The surface this binder covers on the lamin tail-like protein from Amycolatopsis is a patch of strands and loops, where acidic residues, histidines and arginines sit beside small nonpolar residues. A good partner therefore has to match charges, offer hydrogen bonds and fill shallow nonpolar spots, all at once.

Target sequence, possibly one domain of the protein: MQAMNLLYSILVTCALAAPTGVGPGESPMKIDELLPGPAGFVVLHNTSADPIHLGGWSARACTGSGSTELAMLPAGSFVPGHGDYLIIAGGFAGTAEANLVVDSVAGNGLTLLDQSRQRVDSLGFAPHSPCRENREARLCDHLSLGRDARSTDTDDNLSDFTCQAPRPDITPTE

Starting binder sequence, a 79-residue minibinder: GKELKKEIKKLLKEYKELIEEFKNSPGLPKDILKKLRQAQYKIKKLLDKSDPEENSEEFDKFNELSQVYANIYSEKAKQ

Here is the predicted structure of the unmutated complex.
């Protein structure tokens, strides 16, 4: 008399999703322009042809030797291919439609993190900023920090960011 | 392509003319600033599609003009 007890072991093979983050300088999402302060803004630019979903991503403001959360990007956030995502502070004087509003673009730098909290891009603009890539960018009075027209990222903030006239009328959809 | 290069050159000329208008206007006139930012946006979008080697002259000219604009903006904003 054979009693066969078949135990179904369901091996849940977690298909390991490809890593959602890339190292700094390799991601298609860039911090493309930043004006610090309570009237400031951040432009995030998608350098690829494909839309990127930003839900659960976050931006952290660097402060001294650490960081604080500037923004958590809401579920459903995305940026079209070659498009922009605009974060503005409450005192922002421009007319651009913003995707997100914060109190202030605080701190001495900004780090963009994906859903897995991997560093996507980073910009520091003070000596010893924990957000800097290699050498810190240099702020100019009344001007924003911006990448060039091709959003070049060499992982050196001093080379990659120059002082530019602020772009408050950025249209995120076209 | 040759069509893209020609369009970028046309927009660069318009951008230069807007920078001169801005320079010659008092203060920080919002209507001119809006036109300048739209011109920058259009040129950047076309350069983003362009071959870096083919359009290096246009890229360099855009950077040069953008530096001129930034310098004028900074001088006006100090006042």
């Amino acid at each position: 008399m054979q009693a066969m007890n078949l135990l179904y072991s369901i091996l849940v093979t977690c298909a390991l999703a490809a890593p959602t983050g890339v190292g700094p300088g390799e991601s298609p999402m860039k911090i493309d322009e930043l004006l610090p302060g309570p009237a400031g803004f951040v432009v995030l630019h998608n350098t690829s042809a494909d839309p990127i979903h930003l839900g659960g991503w976050s931006a952290r403001a660097c402060t001294g030797s650490g960081s604080t959360e500037l923004a958590m990007l809401p579920a459903g956030s995305f940026v079209p291919g070659h498009g922009d995502y605009l974060i503005i502070a409450g005192g922002f004087a421009g007319t651009a439609e913003a995707n997100l509003v914060v109190d202030s673009v605080a701190g001495n730098g900004l780090t963009l993190l994906d859903q897995s909290r991997q560093r996507v891009d980073s910009l520091g603009f003070a000596p010893h900023s924990p957000c800097r890539e290699n050498r810190e960018a240099r702020l100019c009075d009344h001007l924003s920090l911006g990448r060039d027209a091709r959003s070049t990222d060499t992982d050196d903030n001093l080379s990659d960011f120059t002082c530019q006239a602020p772009r408050p009328d950025i249209t995120p959809t076209e | 392509g040759k069509e893209l290069k020609k369009e970028i050159k046309k927009l660069l000329k318009e951008y230069k003319e807007l920078i001169e208008e801005f320079k010659n206007s008092p203060g920080l006139p919002k209507d001119i600033l809006k036109k300048l930012r739209q011109a920058q946006y259009k040129i950047k979008k076309l350069l983003d599609k362009s071959d870096p080697e083919e359009n290096s002259e246009e890229f360099d000219k855009f950077n040069e003009l953008s530096q001129v604009y930034a310098n004028i903006y900074s001088e006006k904003a100090k006042q």

Every structure and every outcome here is computed by a model from predicted interfaces; nothing is measured.

In the starting design, helices 2 and 3 do most of the work. On helix 2, binder R37 pairs its positive charge with target D169, K44 does the same with target D32, and D48 hydrogen-bonds to target H82. On helix 3, binder F59 and F62 cover target A149, while Y69, A70, Y73 and A77 line up along target L143, Q164, A165 and neighbors. Each variant below changes the best design so far, and its changes are kept only if it is predicted to do better.

The first variant combines L47→F, D48→L and Y69→H. Predicted effect on target engagement: improved relative to the starting design, so all three changes carry forward. On helix 2, L47 touches target A149, whereas F47 lies against target R150. L48 gives up the hydrogen bond to target H82 but still rests on it, and H69 on helix 3 keeps Y69's contact with target A165. The contacts don't show which change earns the gain.

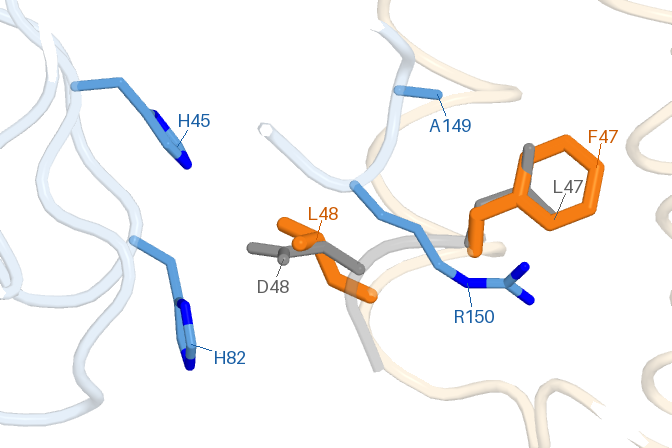
Close-up of D48→L and L47→F, with old side chains gray, new ones orange, and target H45, H82, A149 and R150 in blue. Dashes in these pictures mark polar contacts in a single prediction; the text counts only contacts that most of the models share.

The next variant joins K9→Q, Q40→N, L48→D and S74→Y. Set against the best design so far, it is predicted to be a stronger binder of the target, and it takes over as the best. Q9 on helix 1 touches nothing steadily, as before, and N40 on helix 2 loses most of Q40's contact with target R167. D48 hydrogen-bonds to target H45 and H82. On helix 3, S74 reaches only target L143, while Y74 also covers target D141 and H142, probably because its aromatic side chain is so much larger.

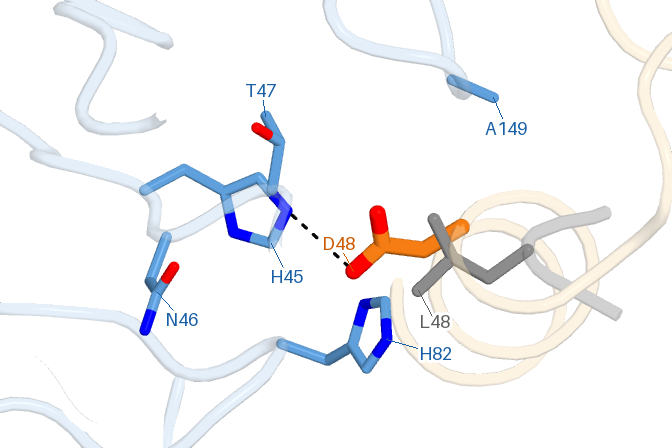
Close-up of L48→D beside target H45, N46, T47, H82 and A149.

Now K34→Y, Q67→L and H69→L are made together. Predicted affinity: a large decline from the best design so far, which stays in place. Y34 on helix 2 actually gains contact with target T171 and P172, where K34 only grazes D169. On helix 3, L67 loses Q67's slight touch on target C163, and L69 still rests on target A165. One possible reason is that leucine offers A165 neither the ring nor the polar group of H69.

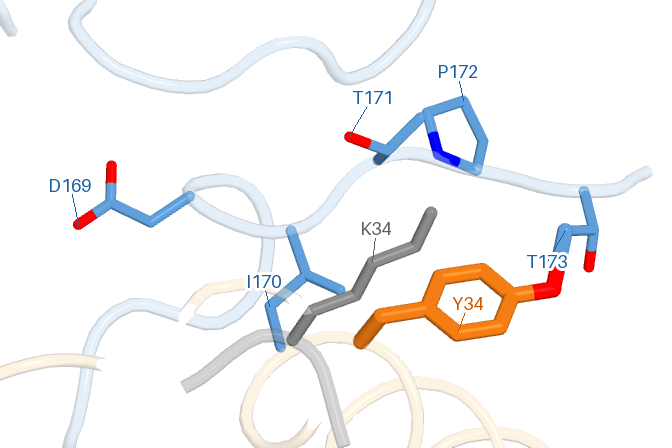
Close-up of K34→Y beside target D169, I170, T171, P172 and T173.

Another variant carries P52→E, Y74→R and K78→R. Its predicted effect on target engagement is comparable to the best design so far, which is kept. In the loop after helix 2, E52 still touches target R150 and adds a hydrogen bond to it from its own backbone. Near the end of helix 3, R74 gives up Y74's contact with target H142, but both R74 and R78 form salt bridges with target D141. These opposite-charge pairs may make up for the lost aromatic contact.

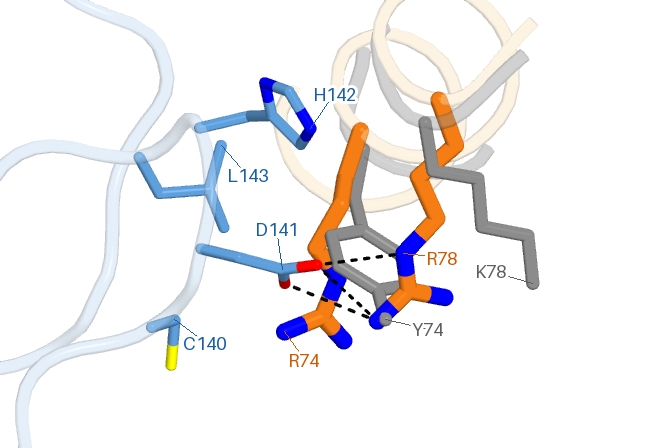
Close-up of Y74→R and K78→R beside target C140, D141, H142 and L143.

The following variant changes A70→I, Y73→F and K78→I, all on helix 3. Set against the best design so far, it is predicted to be a far weaker binder, and it is dropped. Beforehand, A70 sits on target Q164, Y73 covers target L143, A165 and P166, and K78 grazes target H142. The model finds no trustworthy placement for the changed binder, so its contacts cannot explain the drop.

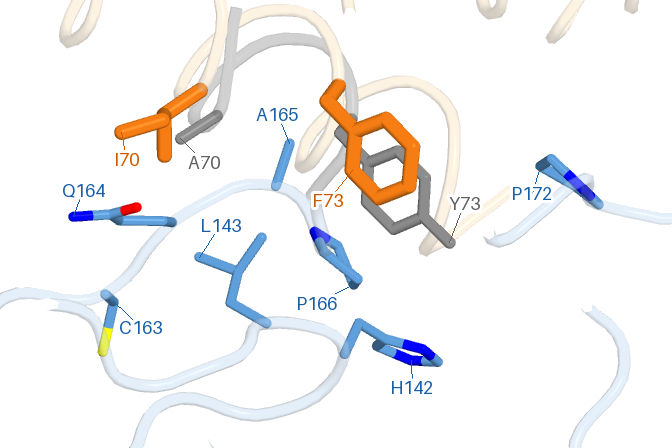
Close-up of Y73→F and A70→I beside target H142, L143, C163, Q164, A165, P166 and P172.

Next come F59→Y, Y74→R and K78→E, again on helix 3. Predicted affinity: a decline from the best design so far, which remains. Y59 gains a hydrogen bond to target D148 and keeps target R150, but loses F59's contact with target A149. R74 hydrogen-bonds to the backbone of target D141 without forming a salt bridge, and E78 only grazes target H142. The negative charge of E78, close to acidic D141, may be part of the problem.

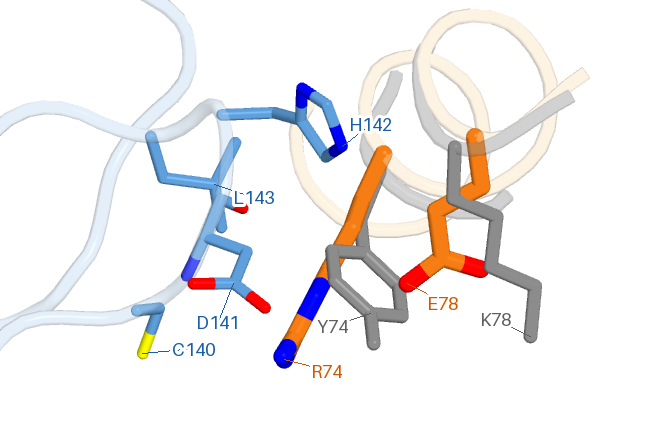
Close-up of Y74→R and K78→E beside target C140, D141, H142 and L143.

This variant brings K2→E, F47→M, Y74→E and A77→Y. Its predicted effect on target engagement is much reduced relative to the best design so far, which holds. E2 on helix 1 has no steady contact, like K2 before it. M47 keeps target A149 but loses R150. E74 retains only target L143 out of Y74's three partners, and Y77 still sits on target H142. An acidic side chain at 74 probably suits poorly a spot next to target D141.

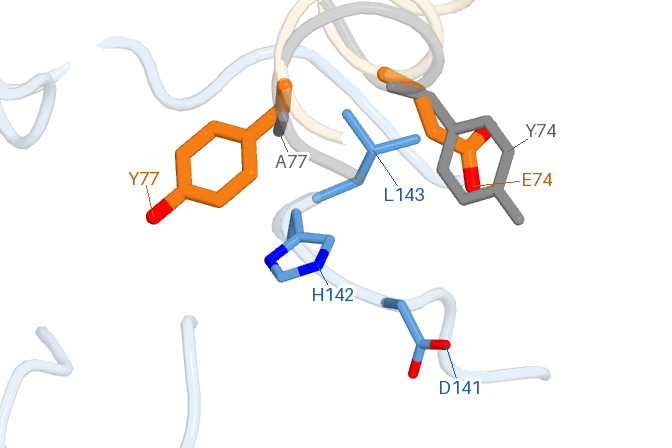
Close-up of Y74→E and A77→Y beside target D141, H142 and L143.

R37→Y, F47→L and Y74→N make up the next variant. Set against the best design so far, it is predicted to be a weaker binder of the target, and it is not adopted. Y37 on helix 2 rests on target R167 and P168 but leaves D169. L47 keeps target A149 and hydrogen-bonds to R150 through its backbone. N74 touches target L143 alone, plausibly because asparagine is too small to cover what Y74 covers.

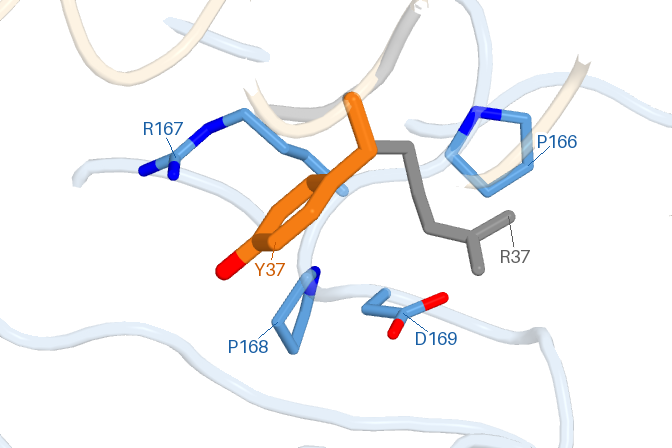
Close-up of R37→Y beside target P166, R167, P168 and D169.

Then K44→A, F47→W and E54→D are tried together. Predicted affinity: a large decline from the best design so far, which stays. Before the change, K44 forms a salt bridge with target D32, F47 covers target A149 and R150, and the backbone of E54 hydrogen-bonds to R150. No reliable placement emerges afterwards, so any reason is tentative; one candidate is that A44 has no charge to offer D32.

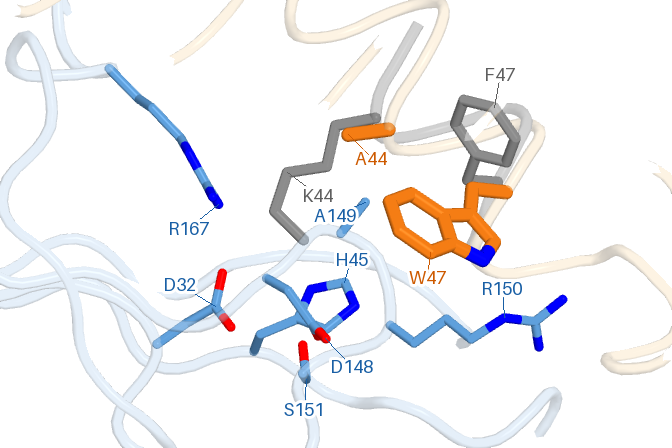
Close-up of K44→A and F47→W beside target D32, H45, D148, A149, R150, S151 and R167.

F47→L, S66→T and H69→Y come next. Predicted effect on target engagement: improved relative to the best design so far, so these changes are kept. L47 now merely grazes target A149, T66 on helix 3 slightly touches target Q164, and Y69 holds target A165 as H69 did. Elsewhere, binder D60 forms a salt bridge with target R150, and N63 hydrogen-bonds to the backbone of A149. The opposite charges of D60 and R150 may offset the contact lost at 47.

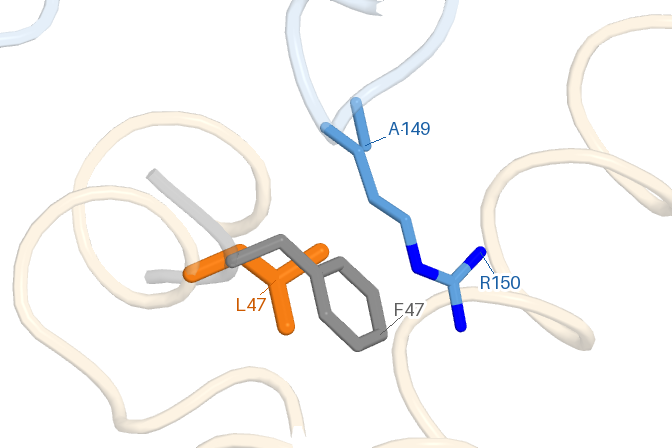
Close-up of F47→L beside target A149 and R150.

On this new best design, L28→F, R37→Q and A70→S are combined. Set against it, the variant is predicted to be a far weaker binder of the target, and is rejected. F28, in the loop before helix 2, gains target T171. S70 keeps target Q164 and adds a hydrogen bond to the backbone of A165. Q37 still touches target R167 and D169 and hydrogen-bonds to the backbone of P168, but, being uncharged, it cannot keep R37's salt bridge with D169, a likely cost.

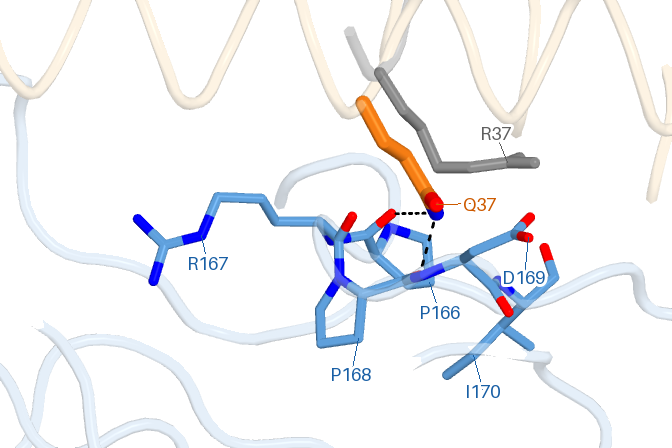
Close-up of R37→Q beside target P166, R167, P168, D169 and I170.

The next variant holds R37→M, Y73→N and Y74→K. Predicted affinity: a large decline from the best design so far, which stands. The originals contribute R37's salt bridge with target D169, Y73's contact with target L143, A165 and P166, and Y74's with target D141, H142 and L143. The model offers no dependable pose to compare, but swapping two aromatic residues for nonaromatic ones probably costs nonpolar contact.

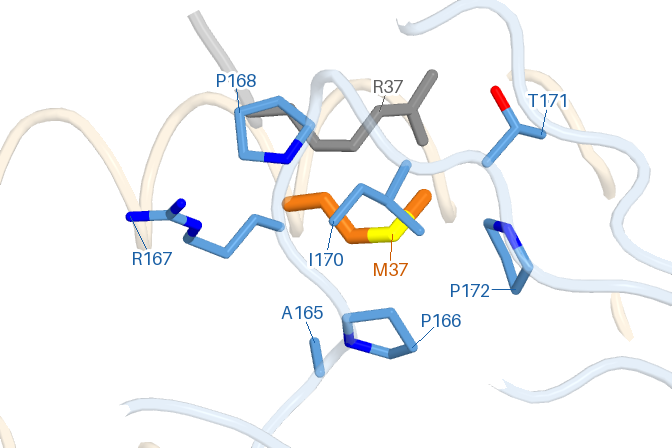
Close-up of R37→M beside target A165, P166, R167, P168, I170, T171 and P172.

Here K30→R, A70→L, Y73→W and A77→V are made together. The predicted effect on target engagement is much reduced relative to the best design so far, which is retained. K30 on helix 2 normally touches target T171, while A70, Y73 and A77 meet target Q164, the L143–A165–P166 group and H142. With no credible pose for the variant, the contacts leave the result unexplained.

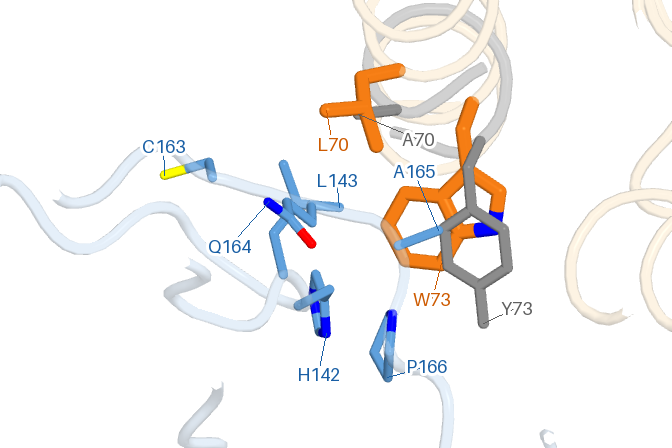
Close-up of Y73→W and A70→L beside target H142, L143, C163, Q164, A165 and P166.

Y69→W, A70→E and Y74→N follow, all on helix 3. Set against the best design so far, this variant is predicted to be a far weaker binder of the target, so nothing carries forward. Y69 rests on target A165, A70 on Q164, and Y74 on D141, H142 and L143. The placement is again too uncertain to read, though E70 may be too large and too charged for a spot held by a small alanine.

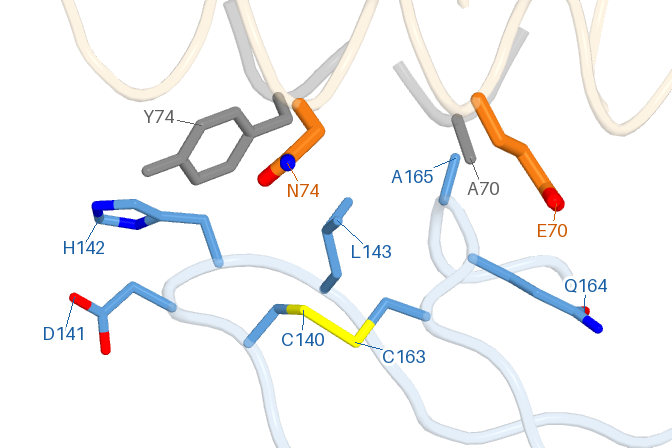
Close-up of A70→E and Y74→N beside target C140, D141, H142, L143, C163, Q164 and A165.

N63→W, Y69→L and K78→H form another variant. Predicted affinity: a large decline from the best design so far, which is unchanged. The binder shifts on the target. W63 touches target R147, D148 and T162 but loses N63's hydrogen bond to the backbone of A149. L69 no longer holds target A165, and H78 loses K78's faint touch on H142. The bulk of tryptophan may be what pushes the binder out of place.

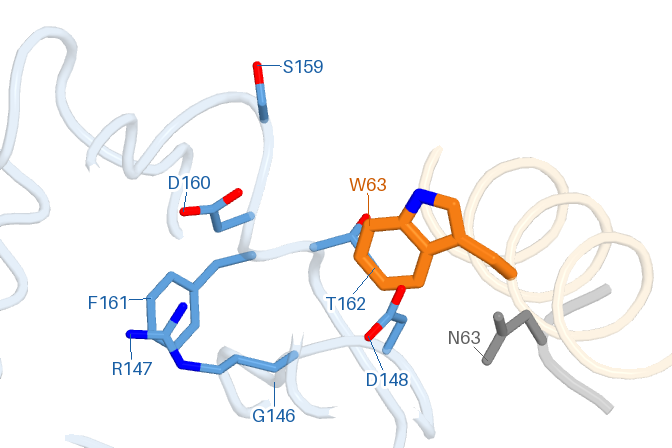
Close-up of N63→W beside target G146, R147, D148, S159, D160, F161 and T162.

L28→K, R37→A, K44→R and F59→Y are combined in one more variant. Its predicted effect on target engagement is reduced relative to the best design so far, which is kept. K28 finds no steady partner, as with L28. R44 hydrogen-bonds to the backbone of target D148 but loses the salt bridge with D32, and Y59 hydrogen-bonds to D148 while still covering A149 and R150. A37 only grazes target R167, D169 and I170; small and uncharged, it probably gives up too much.

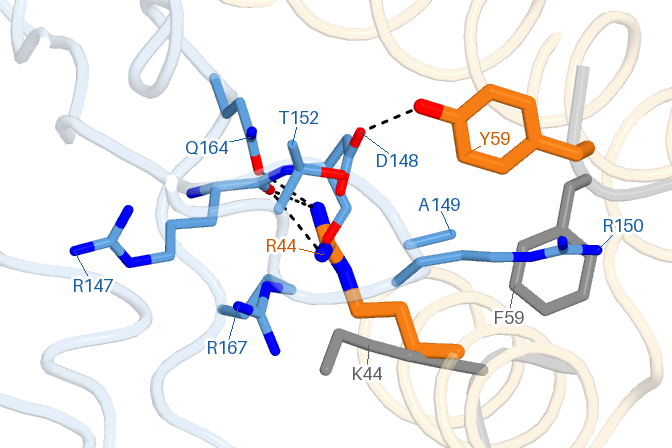
Close-up of K44→R and F59→Y beside target R147, D148, A149, R150, T152, Q164 and R167.

The overall best is therefore the variant with L47, T66 and Y69, predicted to bind far better than the starting design. Positions 47, 48 and 69 have returned to their original residues, so it differs from the start only by K9→Q, Q40→N, S66→T and S74→Y.

Final binder sequence: GKELKKEIQKLLKEYKELIEEFKNSPGLPKDILKKLRQANYKIKKLLDKSDPEENSEEFDKFNELTQVYANIYYEKAKQ

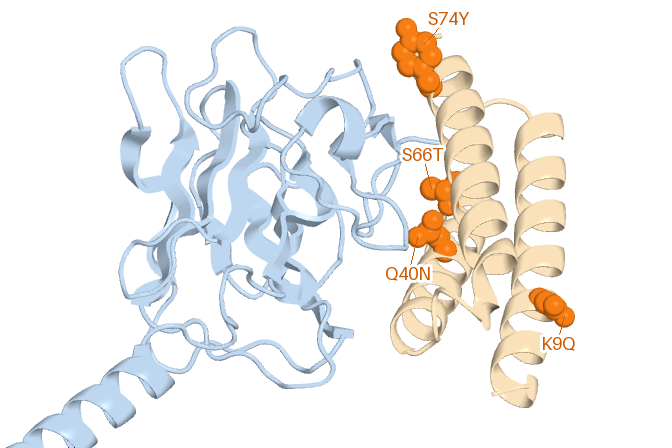
The whole final complex, target pale blue and binder pale orange, with the side chains that differ from the start as orange spheres.

What does this target want from a binder? The predictions favor positive charge on helix 2, with R37 facing target D169 and K44 facing D32. Every replacement at these two positions comes with a predicted loss, though always alongside other changes. D48 suits target H45 and H82, yet L48 also appears in an improved variant, and position 47 accepts either leucine or phenylalanine.

On helix 3, the predictions favor D60 opposite target R150, N63 at the backbone of A149, and tyrosine at 73 and 74. Arginine at 74 holds level once, beside R78, but asparagine, lysine and glutamate there all accompany losses. Position 69 does well with tyrosine or histidine, and poorly in the variants with leucine or tryptophan. A70 and A77 are best left small, and F59 left as it is. What to avoid, then, is losing positive charge near D169 and D32, adding negative charge near D141, and putting bulk at 63 or 70. Because changes arrive in groups, each lesson is a lead to test one change at a time.